# A nanobody against an ArnR1-like winged helix-turn-helix protein

The target, an ArnR1-like winged helix-turn-helix domain-containing protein from Archaeoglobales: MPRKKEGLFDYLDEANVWILKNLKNKKLIYTELMKNSLVSSGAFSTRINQLINLRLVKVEYDQEKRRPFYSLTDTGKRILELLEEIERVHRKVGLGEYRELKEMEKDLKDIM

The starting nanobody: QVQLVESGGGLVQAGGSLRLSCAVSGRTFDIFAMGWFRQAPGKEREFVAGIRRSDGRTYVADSAKGRFTISRDNAKNSVYLQMDSLKPEDTALYYCAAIHVNQEEYLRTPGMYEYWGQGTQVTVSS

Backbone model:
């Protein structure tokens, strides 16, 4: 029986993390963020709304530009920092790291 | 390119009904949540009704609850506003709009909508 998606780690796959990375230290309009994503427009729509529901991304009207902009929340910024630190720690392992990461991704998808 | 075209407005007597339609051109209708807004002369544009993309959940302004119903037909790339028990205070220019996000607070906020129709006039006579 498939496990219900209930928590943060159900939504922190490569594509969603890439969306968060594209908002590091900046804000973007929807179409720019979508074009920078690695997914179809329909998948992007689903994913950005997931990140907003998780309160990692926020949308604010920009009075000067007169349109909504997407940016990281304080929580989103902190989570991205932690994810980047995890990546940095693991990168120090060298070439064996890549093979182990592939096996870890497979194991995580089976659990998640 | 997203284009929204409203239709179905007109003159109606109080207590009557109208059905507004909004045709959405382009290949991206299925990624939008949709809203209806209205603006009377001298007043700010106000939220009337909204419908989510994902599960089709609807929201209706307090002034219109029980009288107005929003719906969508994804096969026709269209959104509708059924307006019943119309009152003179419903007289306004009615706009269809499209938004990328599904959260209720955003659906109620005009500034969060990125694409707007030109509007269709509804006039309710006493």
């Amino acid at each position: 029986m498939p496990r219900k998606k209930e928590g943060l780690f159900d939504y922190l796959d490569e594509a969603n993390v890439w969306i968060l990375k594209n908002l590091k230290n900046k804000k973007l309009i929807y179409t720019e963020l979508m074009k920078n994503s690695l997914v179809s427009s329909g998948a992007f729509s689903t994913r950005i709304n997931q990140l907003i529901n998780l309160r990692l991304v926020k949308v604010e009207y920009d009075q000067e530009k007169r349109r909504p902009f997407y940016s990281l929340t304080d929580t989103g910024k902190r989570i991205l920092e932690l994810l980047e630190e995890i990546e940095r720690v693991h990168r120090k392992v060298g070439l064996g790291e890549y093979r182990e990461l592939k096996e870890m991704e497979k194991d995580l998808k089976d659990i998640m | 390119q997203v284009q929204l075209v409203e239709s179905g407005g007109g003159l109606v007597q109080a207590g009557g009904s109208l059905r507004l339609s909004c045709a959405v051109s382009g290949r991206t209708f299925d990624i939008f949540a949709m809203g209806w807004f209205r603006q009377a002369p001298g007043k700010e544009r106000e939220f009337v009704a909204g419908i989510r993309r994902s599960d089709g959940r609807t929201y209706v302004a307090d002034s219109a609850k029980g009288r107005f119903t929003i719906s969508r037909d994804n096969a026709k790339n269209s959104v509708y506003l059924q307006m019943d028990s119309l009152k003179p205070e419903d007289t306004a220019l009615y706009y269809c709009a499209a938004i990328h996000v599904n959260q209720e607070e955003y659906l109620r906020t005009p500034g969060m909508y990125e694409y707007w129709g030109q509007g269709t006039q509804v006039t309710v006579s006493s």

The site spans target helices carrying Y30, S45, N49, I52 and N53, and strands carrying V59, R67, P68 and Y70. The binder meets it mainly through its CDR3 loop. Numbering runs sequentially along each chain, not by an antibody scheme.

All structures and binding outcomes here are computed, not measured. Each mutant is made from the current lead, initially the starting nanobody, and compared with it.

## The binder's loops and the helical face

Does N102->R/E114->D damage binding to the target? Prediction: It does; binding suffers badly. In the lead, binder N102 rests against target N49 and makes a backbone hydrogen bond with it, while binder E114 forms a salt bridge with target R67 and lies against P68. The mutant cannot be placed reliably. Arginine may crowd the helix, or the shorter aspartate may not reach R67, but the pair cannot be separated.

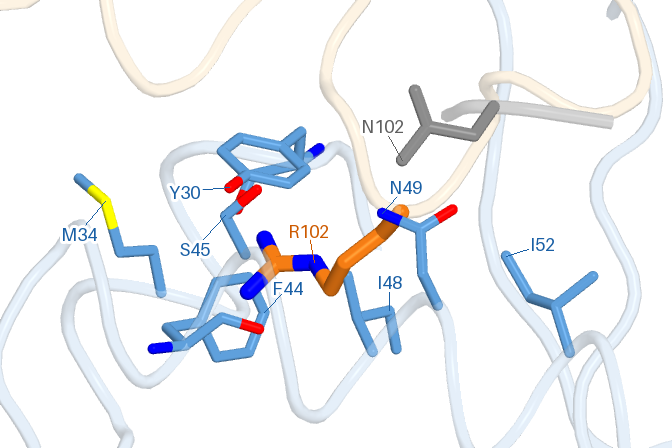
N102->R laid onto the earlier pose near target S45, N49 and I52, with the old side chain gray, the new one orange and target residues blue. In every panel, a dashed line is a polar contact in that particular model; some don't hold up in repeat predictions, and the text doesn't count them.

Does I31->N/V101->Y weaken the interaction between binder and target? Prediction: Yes, severely. Binder I31 only grazes target Y30, S41, G42 and S45, whereas binder V101 nestles against target I52 and Y70. No dependable complex emerges for the mutant. Tyrosine could be too large for valine's place, although the polar change at 31 may also contribute.

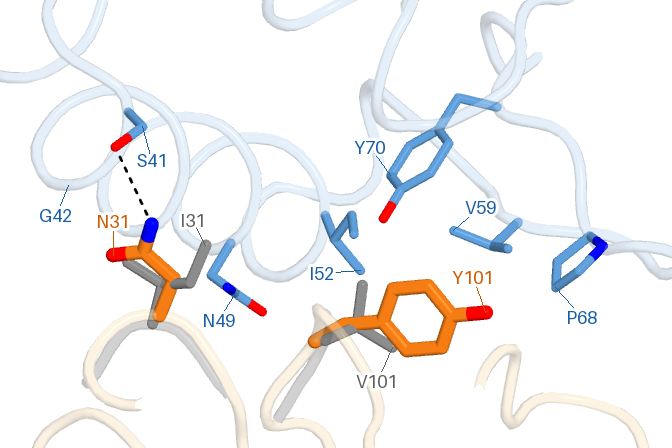
I31->N/V101->Y with target S41, G42, I52 and Y70.

Would you expect Q103->V to loosen this binder's hold? Prediction: Yes, it loosens greatly. Binder Q103 hydrogen-bonds to target N49 and N53 and leans on I52, while valine only brushes these residues. The lost bonds need not be the cause: valine branches right beside the backbone, a shape that may suit this spot poorly.

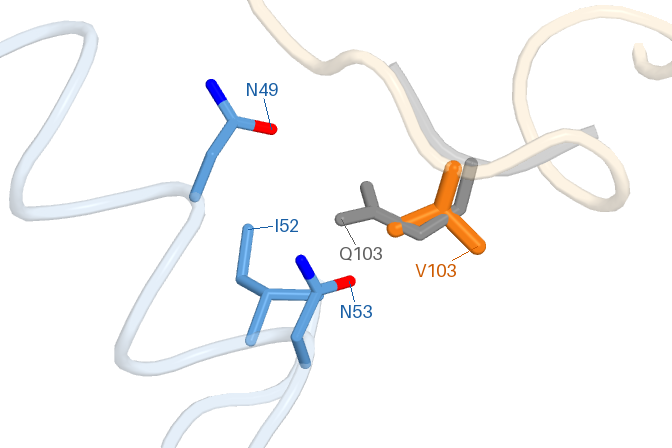
Q103->V with target N49, I52 and N53.

Would N102->F/E114->P bind less well than the current lead? Prediction: Yes, far less well. No credible pose remains to show the binder's contacts with target N49, R67 and P68. Phenylalanine adds bulk beside the helix, while proline removes a charge and constrains the backbone. Either could be responsible.

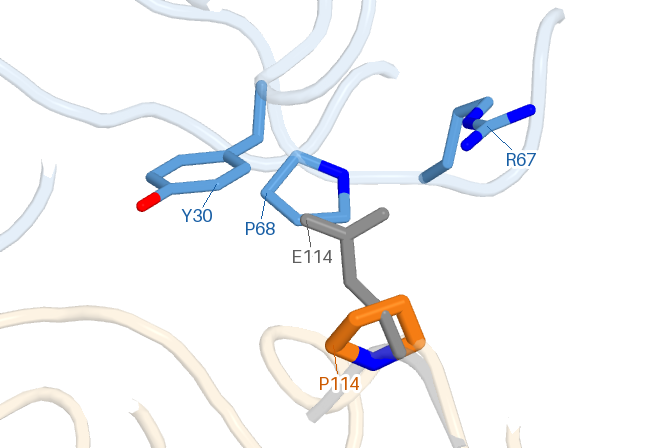
E114->P laid onto the earlier pose near target Y30, R67 and P68.

Does R53->Y/H100->R tend to improve or spoil binding? Prediction: It spoils it considerably. Binder R53, in CDR2, hydrogen-bonds to target T46, but tyrosine merely skims target S45. Arginine at binder position 100 still lies against target Y30, yet lacks the backbone hydrogen bond that H100 makes with target N49. Both positions lose polar contacts, so neither takes the blame alone.

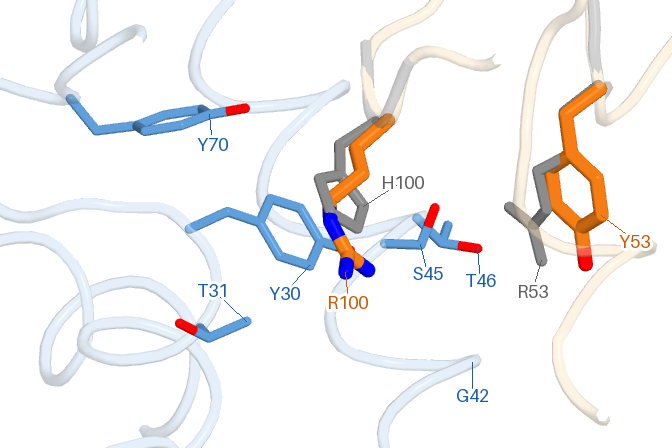
R53->Y/H100->R with target Y30, S45 and T46.

## CDR3 and the strands

Does Y106->R retain, exceed or fall short of the current lead's binding? Prediction: It falls far short. Binder Y106 lies against target V59 and hydrogen-bonds to its backbone. With arginine, the binder finds no convincing placement. A flexible, charged chain is probably a poor substitute for a flat ring, especially near target K58.

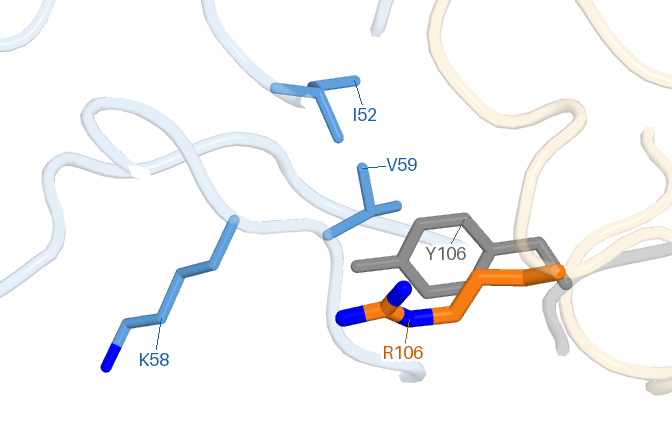
Y106->R laid onto the earlier pose near target I52, K58 and V59.

Does E114->L damage binding? Prediction: It does, heavily. Leucine could in principle cover target P68, but it cannot replace binder E114's salt bridge with target R67, and the model settles on no reliable pose. This single mutation suggests that nonpolar contact is not enough here.

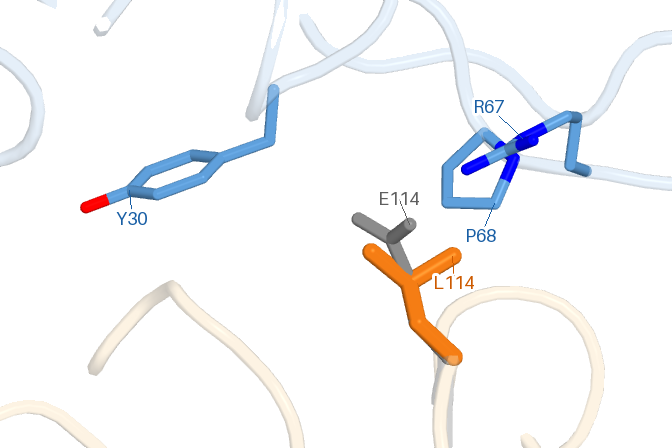
E114->L laid onto the earlier pose near target Y30, R67 and P68.

Does E114->R weaken the interaction? Prediction: Yes, sharply. The binder's acidic partner for target R67 becomes a like charge, and again no trustworthy complex forms. Every replacement so far, including aspartate in a double mutant, is consistent with a need for glutamate's charge and reach together.

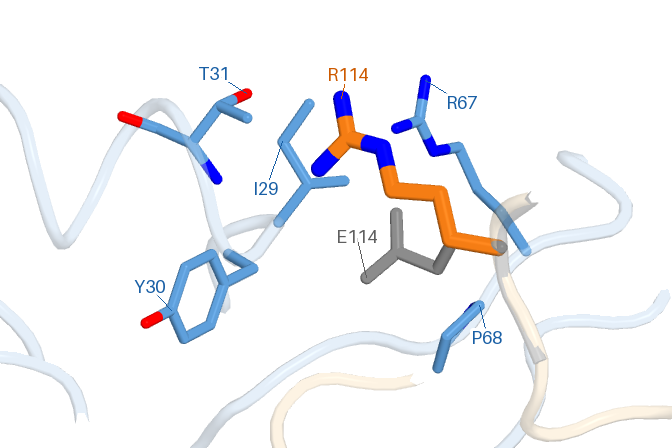
E114->R laid onto the earlier pose near target Y30, R67 and P68.

## CDR1 and the helical face

Would you expect F32->Q to loosen the hold? Prediction: No, it tightens it. Binder F32 has no consistent target contact, whereas glutamine hydrogen-bonds to target S45. Binder D30 also gains a hydrogen bond and close contact with target Y30, while binder R53 loses its bond to target T46. An amide suits a serine hydroxyl, and the exchange appears to seat CDR1 better. This mutant becomes the current lead.

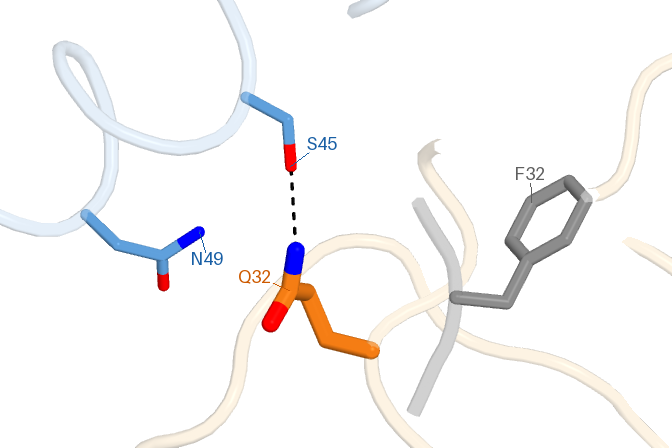
F32->Q with target S45 and N49.

## Contacts across the strands and helices

Would G111->I bind less well than the current lead? Prediction: No, about as well. Binder G111 only skirts target Y61 and P68, and isoleucine settles against Y61. The added contact brings no evident gain, so glycine stays.

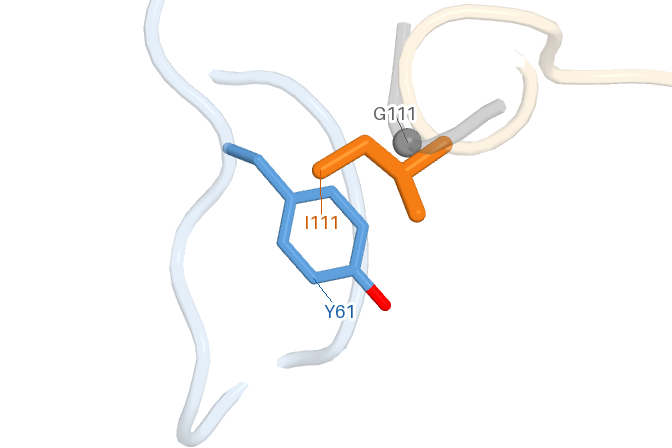
G111->I with target Y61.

Does Q103->R tend to improve or spoil binding? Prediction: It seems to do neither. Binder Q103's hydrogen bonds to target N49 and N53 disappear. Arginine keeps the contact with target I52 and reaches target R55, though this brings like charges together. Those hydrogen bonds therefore look dispensable when the side chain otherwise fits. The lead keeps Q103.

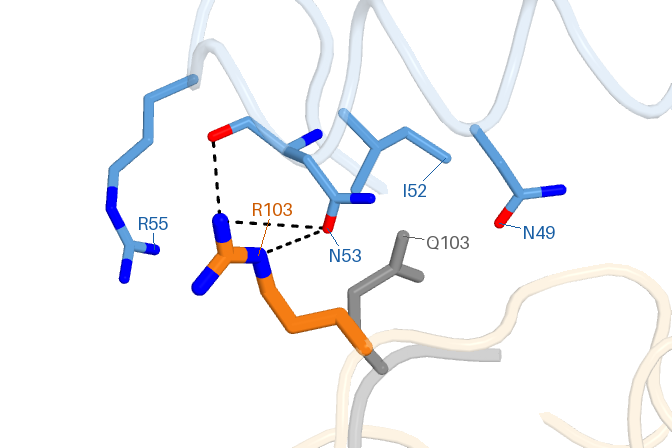
Q103->R with target N49, I52, N53 and R55.

Does F29->H/Q103->L retain, exceed or fall short of the current lead's binding? Prediction: It exceeds it. Binder F29 only glances off target S41, while histidine sits against it and forms a hydrogen bond. Leucine at binder position 103 gives up glutamine's hydrogen bonds but stays against target I52, a natural nonpolar partner. Meanwhile, binder N102 gains a hydrogen bond to target N53, and binder Y106 gains contact with I52. The credit belongs to the pair, and both mutations enter the current lead.

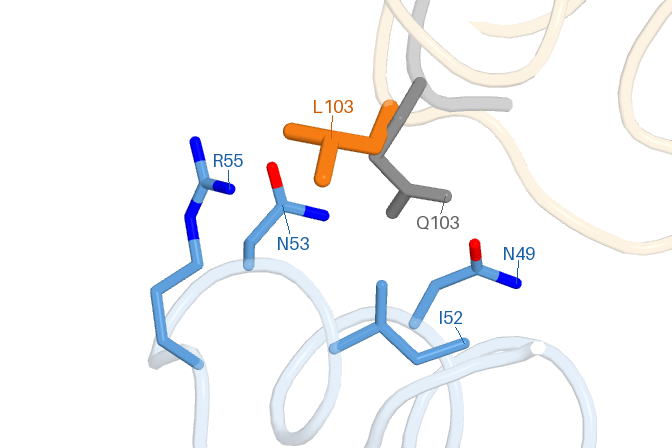
Q103->L with target N49, I52, N53 and R55.

Does Y106->N damage binding? Prediction: It does; binding suffers. Binder Y106 now spans target I52 and V59 while bonding to the V59 backbone. Asparagine keeps no lasting contact, probably because it lacks the ring's reach and surface. Tyrosine stays.

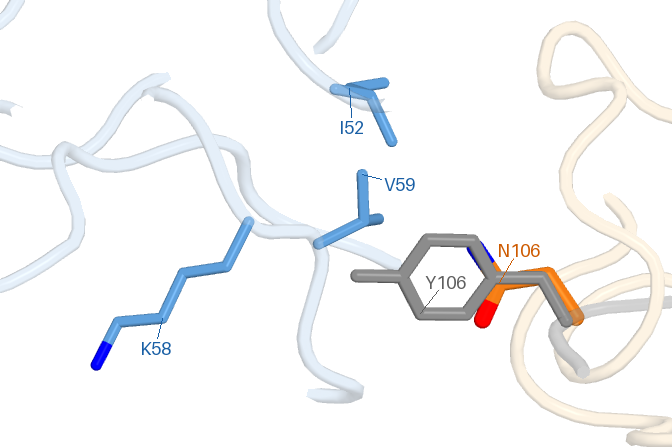
Y106->N with target I52, K58 and V59.

Does M112->G weaken the interaction? Prediction: No, the interaction tightens. Binder M112 lies across target V59, E60 and Y61, while glycine hardly meets V59 and P68. The contacts do not explain the gain, though glycine may let the loop settle with less strain. The current lead takes on G112.

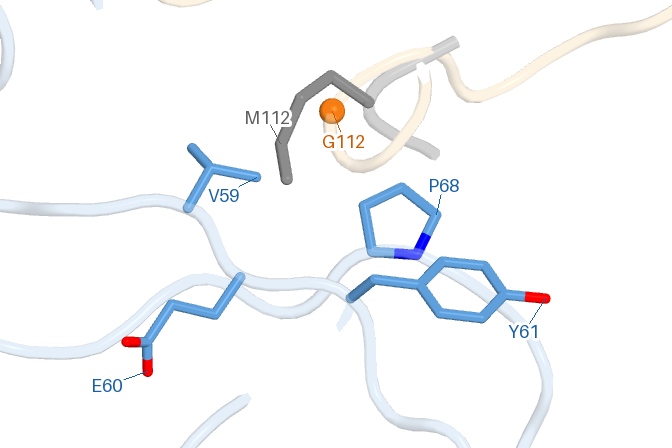
M112->G with target V59, E60, Y61 and P68.

Would you expect Y106->A to loosen the hold? Prediction: Yes, drastically. Alanine removes both the binder ring that covers target I52 and V59 and the hydroxyl available to the V59 backbone, and the mutant has no reliable placement. Together with arginine and asparagine, this points to a need for tyrosine's shape and chemistry.

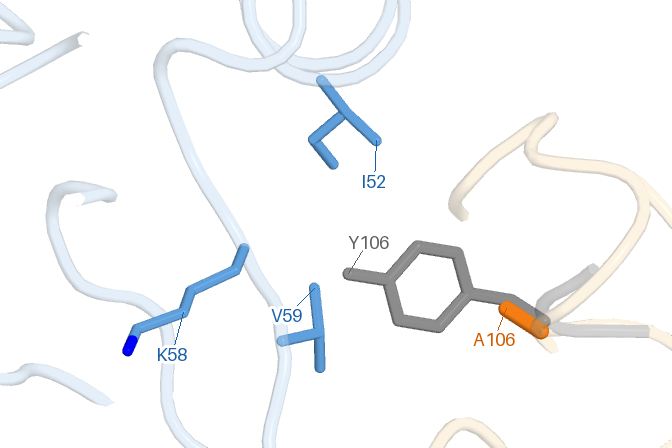
Y106->A laid onto the earlier pose near target I52, K58 and V59.

Would H29->F/L103->N bind less well than the current lead? Prediction: No, about as well. Phenylalanine at binder position 29 trades the hydrogen bond with target S41 for simple contact. Asparagine at binder position 103 trades leucine's contacts with target I52 and R55 for a hydrogen bond to target N53. The effects may offset each other, or both may be small. Neither mutation is kept.

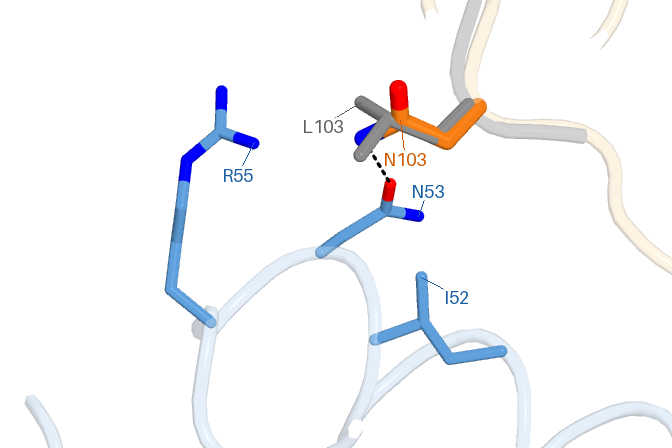
L103->N with target I52, N53 and R55.

## The whole interface

The best design carries F29->H/F32->Q/Q103->L/M112->G and is predicted to bind far better than the start, with a confidently modelled interface.

Its sequence: QVQLVESGGGLVQAGGSLRLSCAVSGRTHDIQAMGWFRQAPGKEREFVAGIRRSDGRTYVADSAKGRFTISRDNAKNSVYLQMDSLKPEDTALYYCAAIHVNLEEYLRTPGGYEYWGQGTQVTVSS

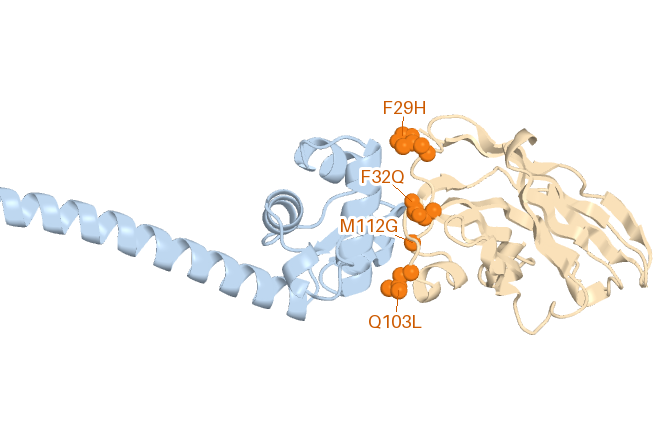
The final complex, with the target pale blue, the binder pale orange and side chains that differ from the start as orange spheres.

## What this target wants

The predictions favor two CDR3 anchors: tyrosine at binder position 106, covering target I52 and V59 and bonding to the V59 backbone, and glutamate at 114, paired with target R67. Binder E105 also pairs with target R55, though it is untested. The predictions support keeping binder H100, V101 and N102 against target Y30, N49, I52 and Y70, with the caveat that these are changed only in double mutants.

In CDR1, they favor polar side chains facing target hydroxyls: binder Q32 for S45, D30 for Y30 and, less certainly, H29 for S41. Binder position 103 accommodates glutamine, arginine and, in double mutants, leucine or asparagine. Glycine is preferred to methionine at 112, and isoleucine at 111 adds no clear benefit.

The changes to avoid, on these predictions, are replacing binder Y106, removing or reversing the charge at 114, and placing β-branched valine at 103.